Side-chain choices in a minibinder for a dehydratase

The target is 3-hydroxyacyl-[acyl-carrier-protein] dehydratase from Lactobacillaceae: MTELKIDEIQKIIPHRYPMLLIDRVIDLVPGKKAEAIHCVSFSEAFVQASSDTDPVFPSPLIVEAMAQTGAVALLKTPDFAGKTAYFGGIQKAVFKGQARPGDQLLLKTELTKIRRNIGVGQGVALVNNQVIAEAELTFMIG

The starting binder has 81 residues: GVKKDGIDVELDKDGNVIVTFPDGTKVKVPAPENPLVILKLPDKIFYVVAPIDKEKNELNVYVFVEDKDGVITRTVFIIPQ

Modelled complex:
């Protein structure tokens, strides 16, 4: 089971504050899947901007975090070392719940198809073992 | 400004990011101090994140639109400064 800390993640994907949305990778199978954590904090700019009365980590950023998780799995494949993965699009997104200050958001992305420079993945996000979001993701490799 | 997917992104004279949507809605991001704006309307939510890449001196403007059915569109603009 391969784990990555934030300094290792920053060597793989180019995202930085405030758009680096994964804190650690807790499971990695290169070219196949990754699992990552985002710790939701009341001090985050995104949470502060979301609502005065019920601050949450915004739904589209949950999907962005799934994409960053998938990019780690994709770029750790030896054939793609030194390349960039661009999040190409969201095919479907379903939101079933919210992530709030104090929650650990668990992001799981599985790569389901890689053909030429296009990858497709399936992402899920969980809080307290409950699925709160699902999405199909498209990646461009360059 | 720069146009993509019916969305227009421009900078005003003070350096703020102005995003204009196809329905005429405008979102102003007072850069560089506030790279994030969320605008909630009855039938959709606009999210604009405009971080600066200090090494490349570029604004990376992320624009998300969530409709009432939960469909999210995502568009990214790279604007040299």
């Amino acid at each position: 089971m391969t784990e990555l800390k934030i300094d290792e993640i920053q060597k793989i994907i180019p995202h930085r504050y405030p758009m680096l949305l994964i804190d650690r990778v807790i499971d990695l199978v290169p070219g196949k899947k990754a699992e990552a954590i985002h710790c939701v904090s009341f001090s985050e700019a995104f949470v502060q901007a979301s609502s005065d009365t019920d601050p949450v980590f915004p739904s589209p950023l949950i999907v962005e975090a799934m994409a960053q998780t998938g990019a780690v799995a994709l770029l750790k494949t030896p054939d793609f070392a030194g390349k960039t993965a661009y999040f190409g699009g969201i095919q479907k997104a379903v939101f079933k719940g919210q992530a709030r200050p104090g929650d650990q958001l668990l992001l799981k992305t599985e790569l389901t198809k890689i053909r030429r420079n296009i990858g497709v993945g399936q992402g899920v996000a969980l809080v307290n073992n409950q699925v709160i979001a699902e999405a199909e993701l498209t990646f461009m490799i360059g | 400004g720069v146009k993509k997917d019916g969305i227009d992104v421009e900078l005003d004279k003070d350096g703020n990011v102005i995003v204009t949507f196809p329905d005429g809605t405008k979102v102003k991001v007072p850069a560089p101090e506030n790279p994030l704006v969320i605008l909630k309307l009855p039938d959709k939510i606009f999210y604009v994140v405009a971080p600066i890449d200090k090494e490349k001196n570029e604004l990376n403007v992320y624009v998300f639109v969530e409709d009432k059915d939960g469909v999210i569109t995502r568009t990214v603009f790279i604007i040299p400064q």

The target site comprises helical residues A45, F46, Q48 to S50, S59 to L61, V63 and E64, strand residues F87, I90, A93 and F95, and loop residues H15, Y17 to M19 and P58. The binder faces it with strands 5 to 8. None of these binders has been made or tested; all structures and binding effects are predictions.

Each mutant is built on and compared with the incumbent, the best design so far, which stays unless displaced. Residues belong to the binder unless marked as the target's.

1. Problem: What follows from I to Q at position 38, V to I at 49, I to Q at 72 and R to Y at 74? Solution: Predicted affinity decreases. The pose shifts, and polar Q72 loses isoleucine's packing against target P60, I90 and F95. Y74 hydrogen-bonds to target E64 but lacks arginine's salt bridge and its bond to the target F87 backbone. These losses probably outweigh Q38's new bond to the target S50 backbone. I49 trades target M19 for L61.

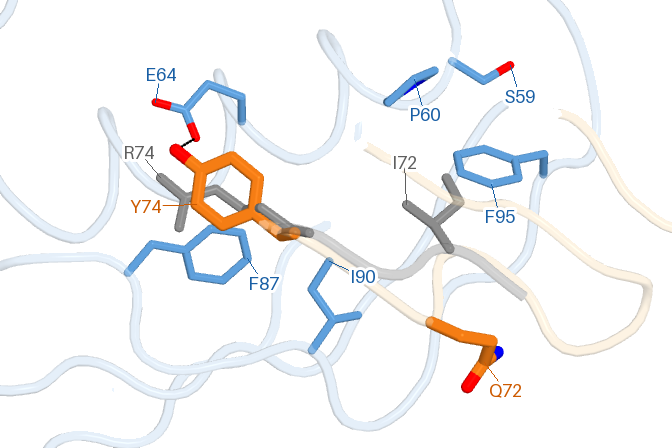
R74Y and I72Q near target E64, F87, I90 and F95, with old side chains gray, new ones orange and target residues blue. Here and below, any dashes link polar atoms that lie close in one sampled model; the description keeps to bonds found in a majority of the models.

2. Problem: How does the binder fare with L to M at position 36, K to L at 40 and Y to W at 47? Solution: The mutant is far inferior by the score, with no reliable docking arrangement. In the incumbent, L36 rests on target F46 and A49, Y47 covers target P58 and P60, and K40 grazes target S50. Tryptophan may be too bulky for the prolines, though its effect is not isolated.

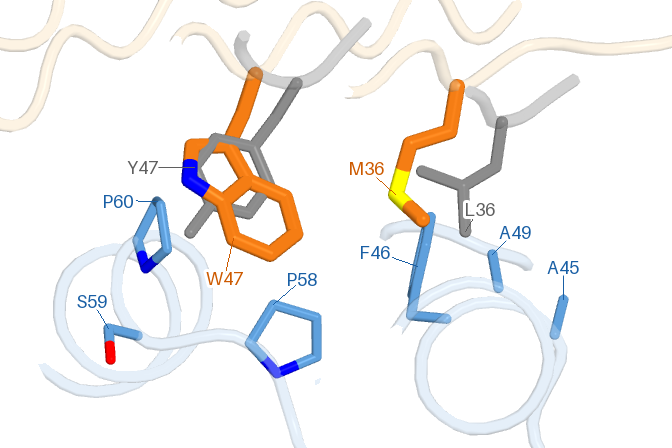
L36M and Y47W near target F46, A49, P58 and P60.

3. Problem: What comes of Y to N at position 62, F to L at 64 and I to L at 72? Solution: Predicted affinity decreases sharply, and the binder's placement becomes uncertain. Strand 7 loses the rings that lie against target M19 (Y62) and target P60 and L61 (F64). Smaller side chains plausibly leave this nonpolar surface poorly covered.

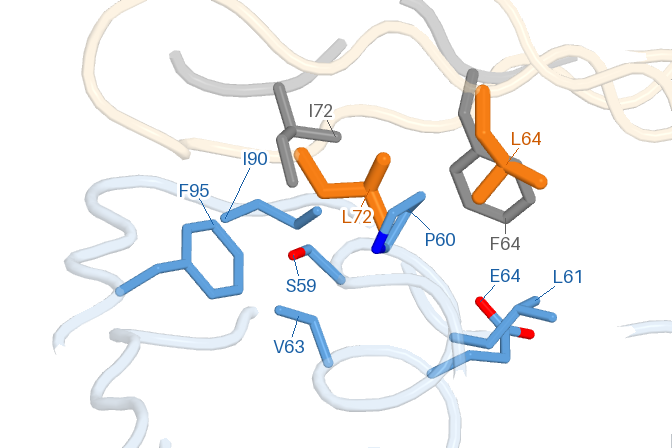
I72L and F64L near target P60, L61, I90 and F95, with the designs superimposed.

4. Problem: What is the effect of F to K at position 64, R to K at 74 and V to I at 76? Solution: The set is predicted to destabilize the complex severely, leaving no credible pose. K64 would put a charge where phenylalanine meets nonpolar target P60 and L61, a likely penalty. K74 keeps arginine's charge but offers fewer hydrogen-bond donors.

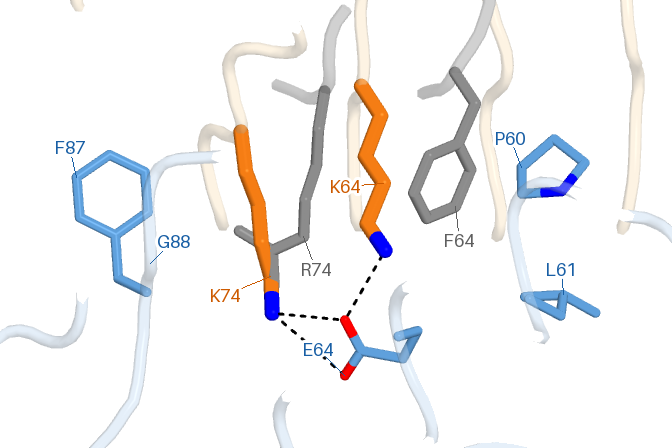
R74K and F64K near target P60, L61, E64 and F87.

5. Problem: What results from A to V at position 50, P to A at 51, D to N at 53 and V to T at 65? Solution: The mutant is superior by the score and becomes the incumbent. V50 brushes target P18, while A51 keeps proline's contact with target M19 but drops P18. N53 and T65 make no lasting target contact. The contacts hardly explain the gain; valine's preference for strands and the removal of proline may favor strand 6.

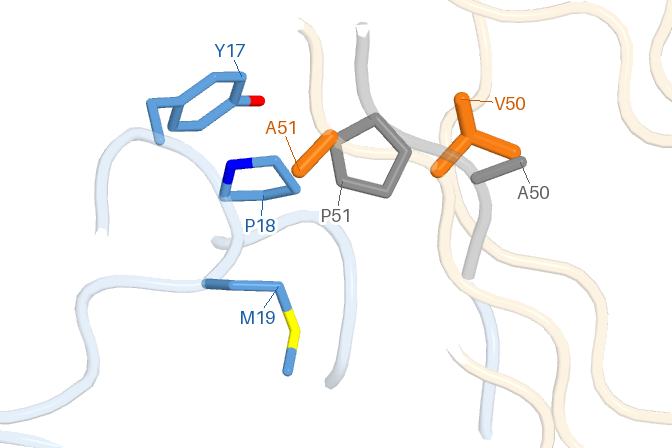
P51A and A50V beside target Y17, P18 and M19.

6. Problem: What happens with V to S at position 37, I to T at 45 and F to L at 46? Solution: Predicted affinity is essentially unchanged, and the replacements are not kept. These positions on strands 5 and 6 have no steady hold on the target before or after, which probably explains the tolerance.

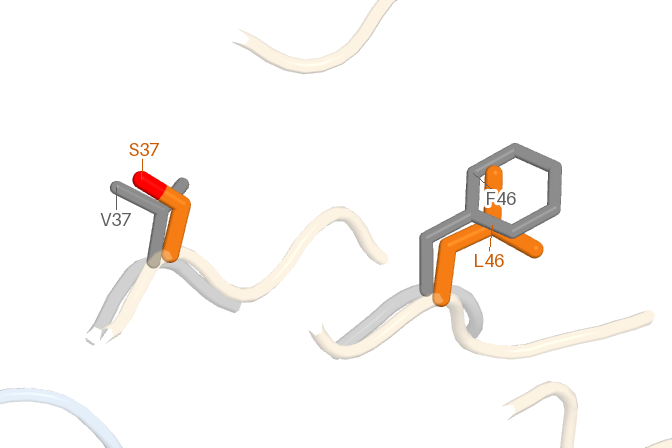
V37S and F46L, with no target residue near enough to draw.

7. Problem: How do I to Y at position 38, V to L at 50, Y to R at 62 and R to H at 74 affect the complex? Solution: They are predicted to diminish binding greatly, and no dependable pose emerges. Short, mostly neutral histidine is unlikely to reproduce R74's salt bridge with target E64. R62 brings charge to target M19, and Y38 may crowd target A49 and S50, where isoleucine sits.

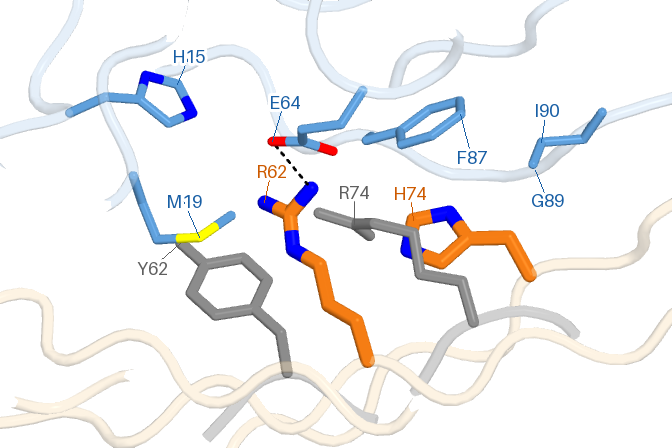
R74H and Y62R near target M19, E64 and F87.

8. Problem: Where do V to L at position 27, F to W at 64 and R to K at 74 leave the design? Solution: It is inferior by the score. W64 adds target M19 to its contacts with P60 and L61. K74 keeps the salt bridge to target E64 but loses the F87 backbone bond and the packing on F87 and I90, while P35 leaves target P18. Charge alone seems not to replace arginine's flat, hydrogen-bonding head.

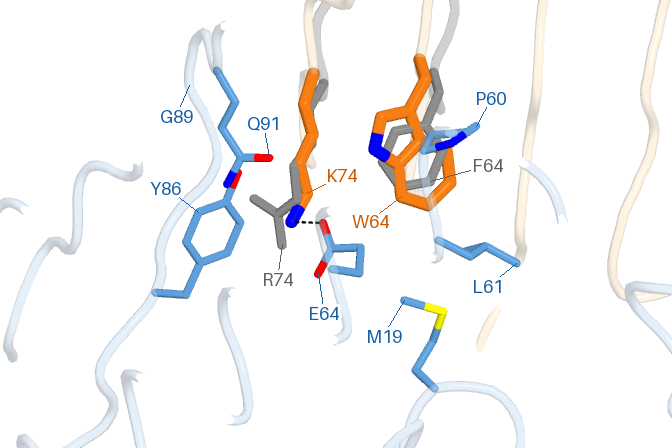
R74K and F64W near target M19, P60, L61 and E64.

9. Problem: What do V to S at position 37 and N to E at 60 do? Solution: The pair leaves predicted affinity about level and is not adopted. Neither position engages the target steadily in either form, so the added polarity and charge apparently matter little.

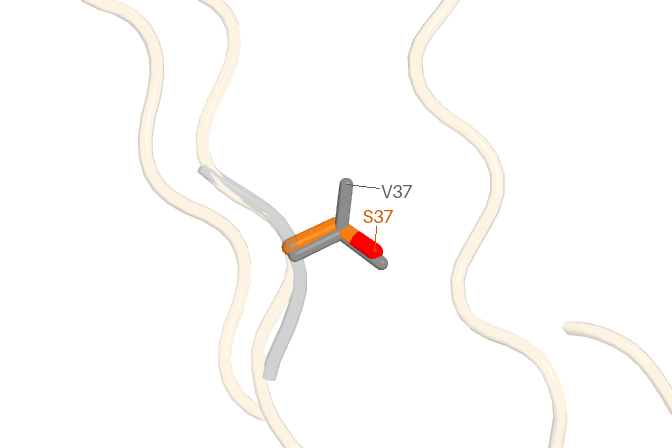
V37S, with no target residue within the view.

10. Problem: What follows from L to I at position 36, Y to D at 47, Y to R at 62 and I to Y at 72? Solution: Predicted affinity decreases steeply, with no trustworthy binding mode. Charges replace the tyrosines that cover target P58, P60 and M19, a probable mismatch for these nonpolar residues. Y72 may also overfill isoleucine's place against target P60 and F95.

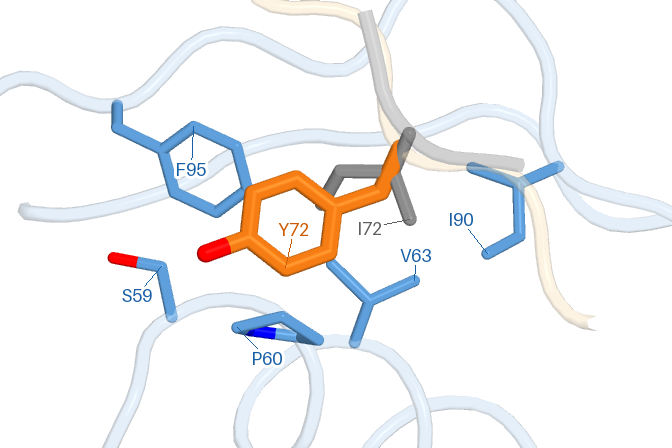
I72Y near target P60, I90 and F95, with the designs overlaid.

11. Problem: How does the binder respond to I to E at position 52, I to L at 72 and R to M at 74? Solution: The mutant is predicted to destabilize the complex greatly. L72 gains target V63 and A93, but M74 keeps only target I90, forfeiting the E64 salt bridge and F87 backbone bond. The pose moves, parting Y47 from target P58 and K40 from target S50, and E52 loses a slight contact with target Y17. Extra packing apparently cannot repay these losses.

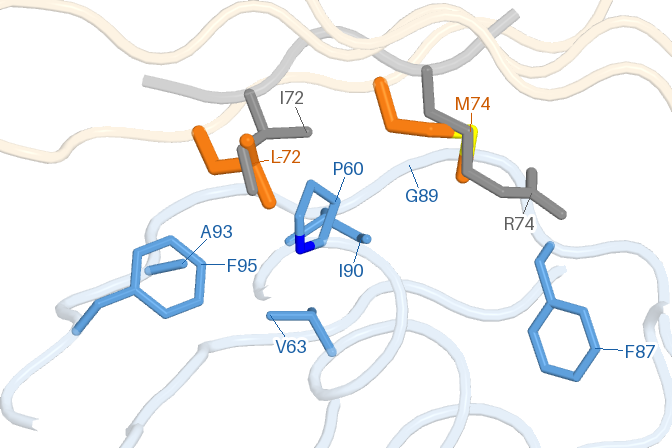
I72L and R74M near target V63, F87, I90, A93 and F95.

12. Problem: What comes of Y to D at position 62, F to M at 64 and E to V at 66? Solution: The result is far inferior by the score, and its position on the target is unresolved. Both rings again leave strand 7. Aspartate suits target M19 poorly and may be repelled by nearby target E64. V66 replaces a glutamate that only skims target S59 and P60.

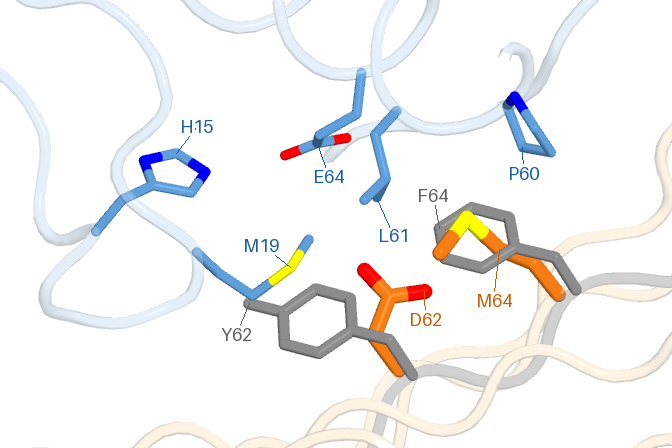
F64M and Y62D near target M19, P60, L61 and E64.

13. Problem: What is the effect of V to L at position 49 and E to D at 66? Solution: These replacements are predicted to diminish binding. L49 adds target L61 to M19 and F46, but the shorter D66 loses touch with target S59 and P60. Although L36 and A51 gain contacts, I72 leaves target P60, P35 leaves target P18, and K40 loses its bond to the target S50 backbone. The larger leucine may disturb the surrounding fit.

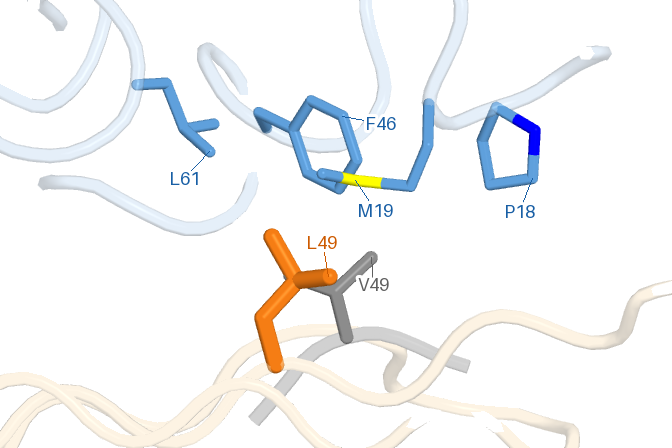
V49L among target P18, M19, F46 and L61.

14. Problem: What results from P to D at position 32, T to S at 75 and F to L at 77? Solution: They are predicted to stabilize the complex, and this mutant becomes the incumbent. None contacts the target steadily, yet N34 now packs against target A45 and hydrogen-bonds to its backbone. Replacing the nearby proline may let this loop settle, but the three changes are not separated.

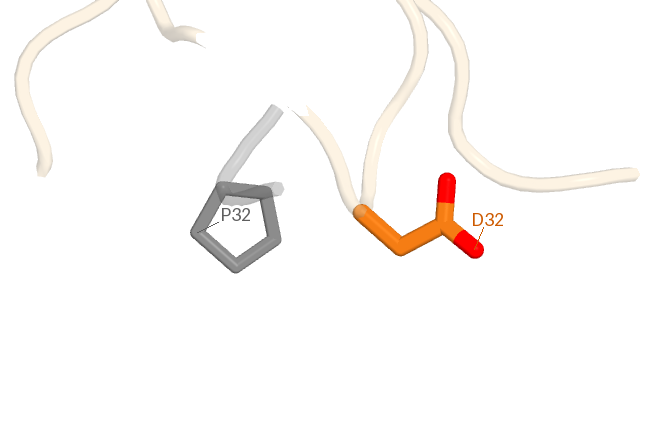
P32D, shown with the designs superimposed and no target residue close enough to draw.

15. Problem: What happens with I to S at position 72 and R to M at 74? Solution: Predicted affinity decreases heavily. Small, polar S72 retains target F95 but loses P60. M74 touches target F87, yet cannot bond to its backbone or pair with target E64 as arginine does. N34 also stops packing on target A45. Strand 8 seems to lose both nonpolar and polar support.

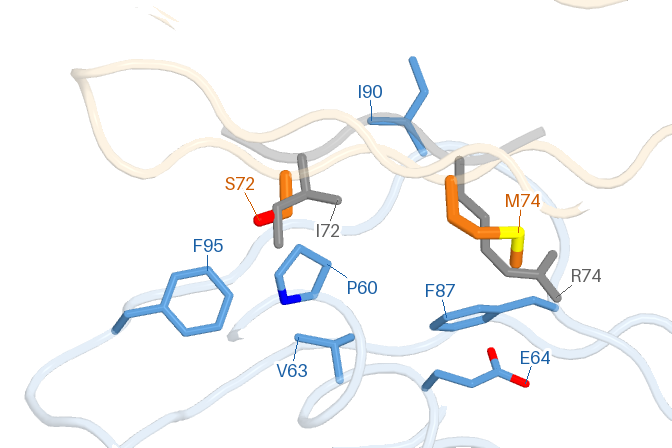
R74M and I72S near target P60, E64, F87 and F95.

16. Problem: How do L to M at position 36, Y to M at 62 and E to S at 66 perform? Solution: The mutant is markedly inferior by the score. M36 extends beyond target F46 and A49 to P58 and L61, and M62 adds target E64 to M19. S66 loses its light contacts, and I72 separates from target P60. The contacts do not explain so large a drop, though flexible methionines may cost more to immobilize.

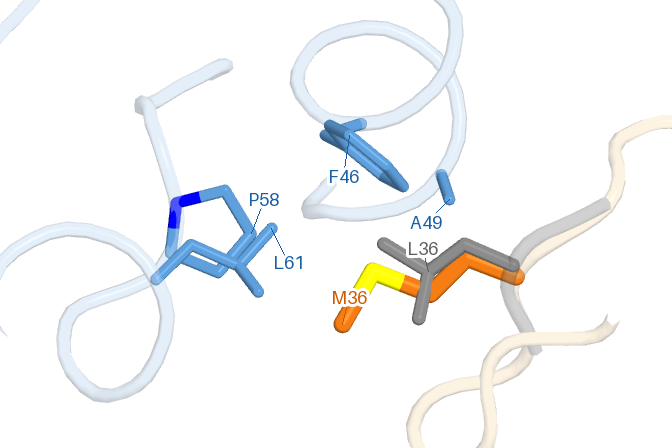
L36M among target F46, A49, P58 and L61.

17. Problem: What do V to F at position 49 and R to K at 74 do? Solution: They are predicted to diminish binding strongly. F49 keeps target F46 but exchanges M19 for L61. K74 preserves the target E64 salt bridge and F87 packing, while losing I90 and the F87 backbone bond. N34's bond to target A45 also disappears. Both an oversized ring and lysine's reduced bonding may contribute.

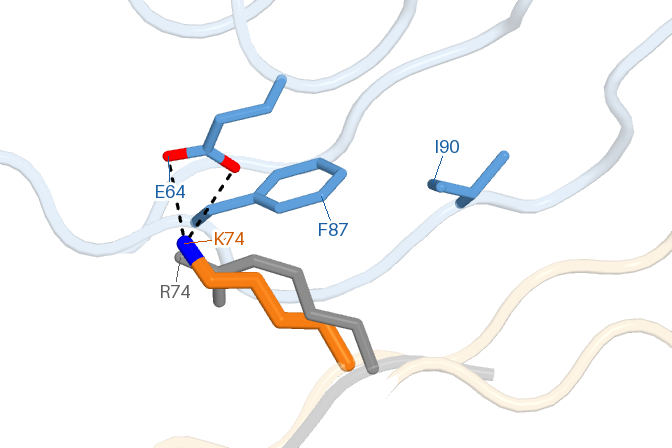
R74K near target E64, F87 and I90.

18. Problem: What follows from L to A at position 36, I to T at 38, Y to F at 47 and F to M at 64? Solution: Predicted affinity decreases. F47 and M64 keep their predecessors' partners, A36 swaps target A49 for A45, and T38 trades packing on target S50 for a bond to the target A49 backbone. V49 moves from target F46 to P18, and R74 loses its bond to target F87. Reduced nonpolar bulk may loosen the interface.

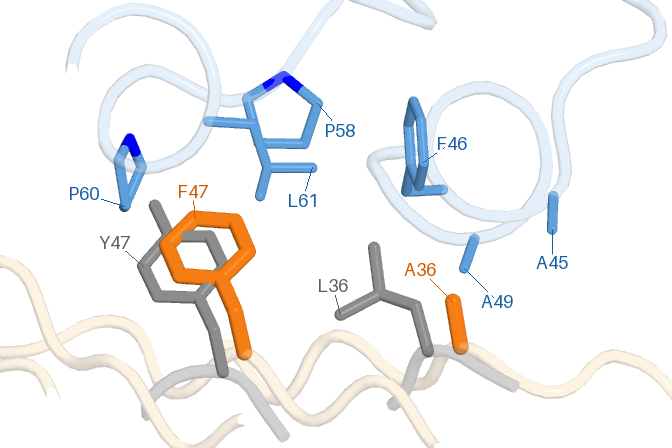
L36A and Y47F near target A45, F46, A49, P58 and P60.

19. Problem: What comes of N to E at position 60 and E to Q at 66? Solution: The pair is predicted to boost binding and is carried forward. Q66 hydrogen-bonds to target S59, which glutamate only grazed; an amide offers the same reach without charge and can donate as well as accept. E60 makes no steady contact and was part of neutral mutant 9, so Q66 is the likelier cause.

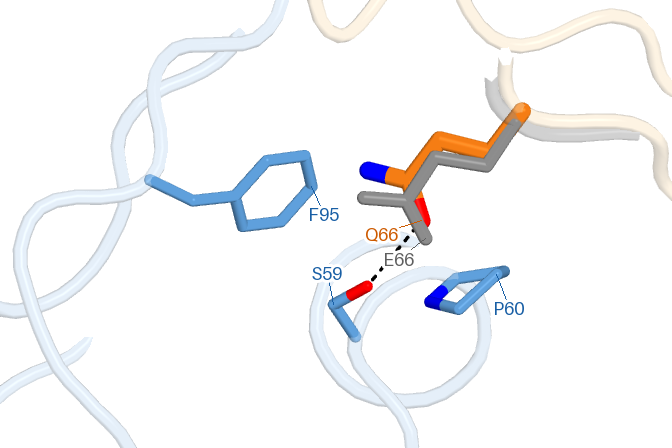
E66Q near target S59, P60 and F95.

The best design combines the replacements of mutants 5, 14 and 19. It is far superior to the start by the score, and its interface is predicted with confidence: GVKKDGIDVELDKDGNVIVTFPDGTKVKVPADENPLVILKLPDKIFYVVVAINKEKNELEVYVFTQDKDGVITRSVLIIPQ

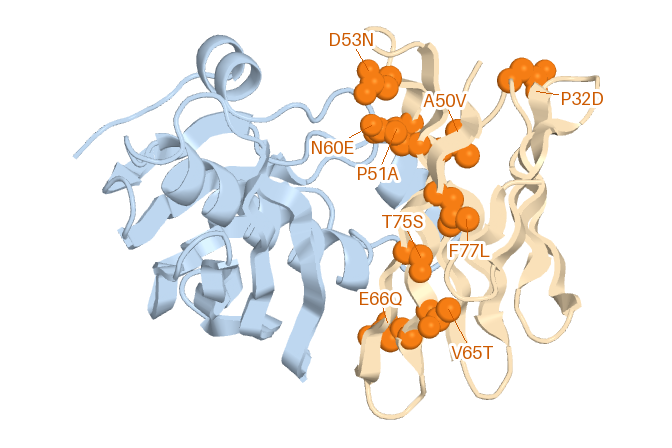
The final complex, with the target pale blue, the binder pale orange and side chains that differ from the start as orange spheres.

For this target, the predictions favor a nonpolar sheet with a few precise polar contacts. Aromatic Y47, Y62 and F64 cover target P58, P60, M19 and L61. Aliphatic L36, I38 and V49 meet target F46, A49, S50 and M19, while I72 fits against target P60, I90 and F95. P35 and a small A51 meet target P18. Arginine is favored at 74, where it pairs with target E64 and bonds to the F87 backbone. Amides at 34 and 66 bond to the target A45 backbone and to S59.

The predictions argue against charges at 47, 62 and 64, polar residues at 72, side chains larger than valine at 49, and substitutes for R74, even lysine. Because replacements come in groups, each preference is an inference. The gains here come from the rim and from positions off the interface, with the central side chains left intact, and extra contacts alone do not assure higher predicted affinity.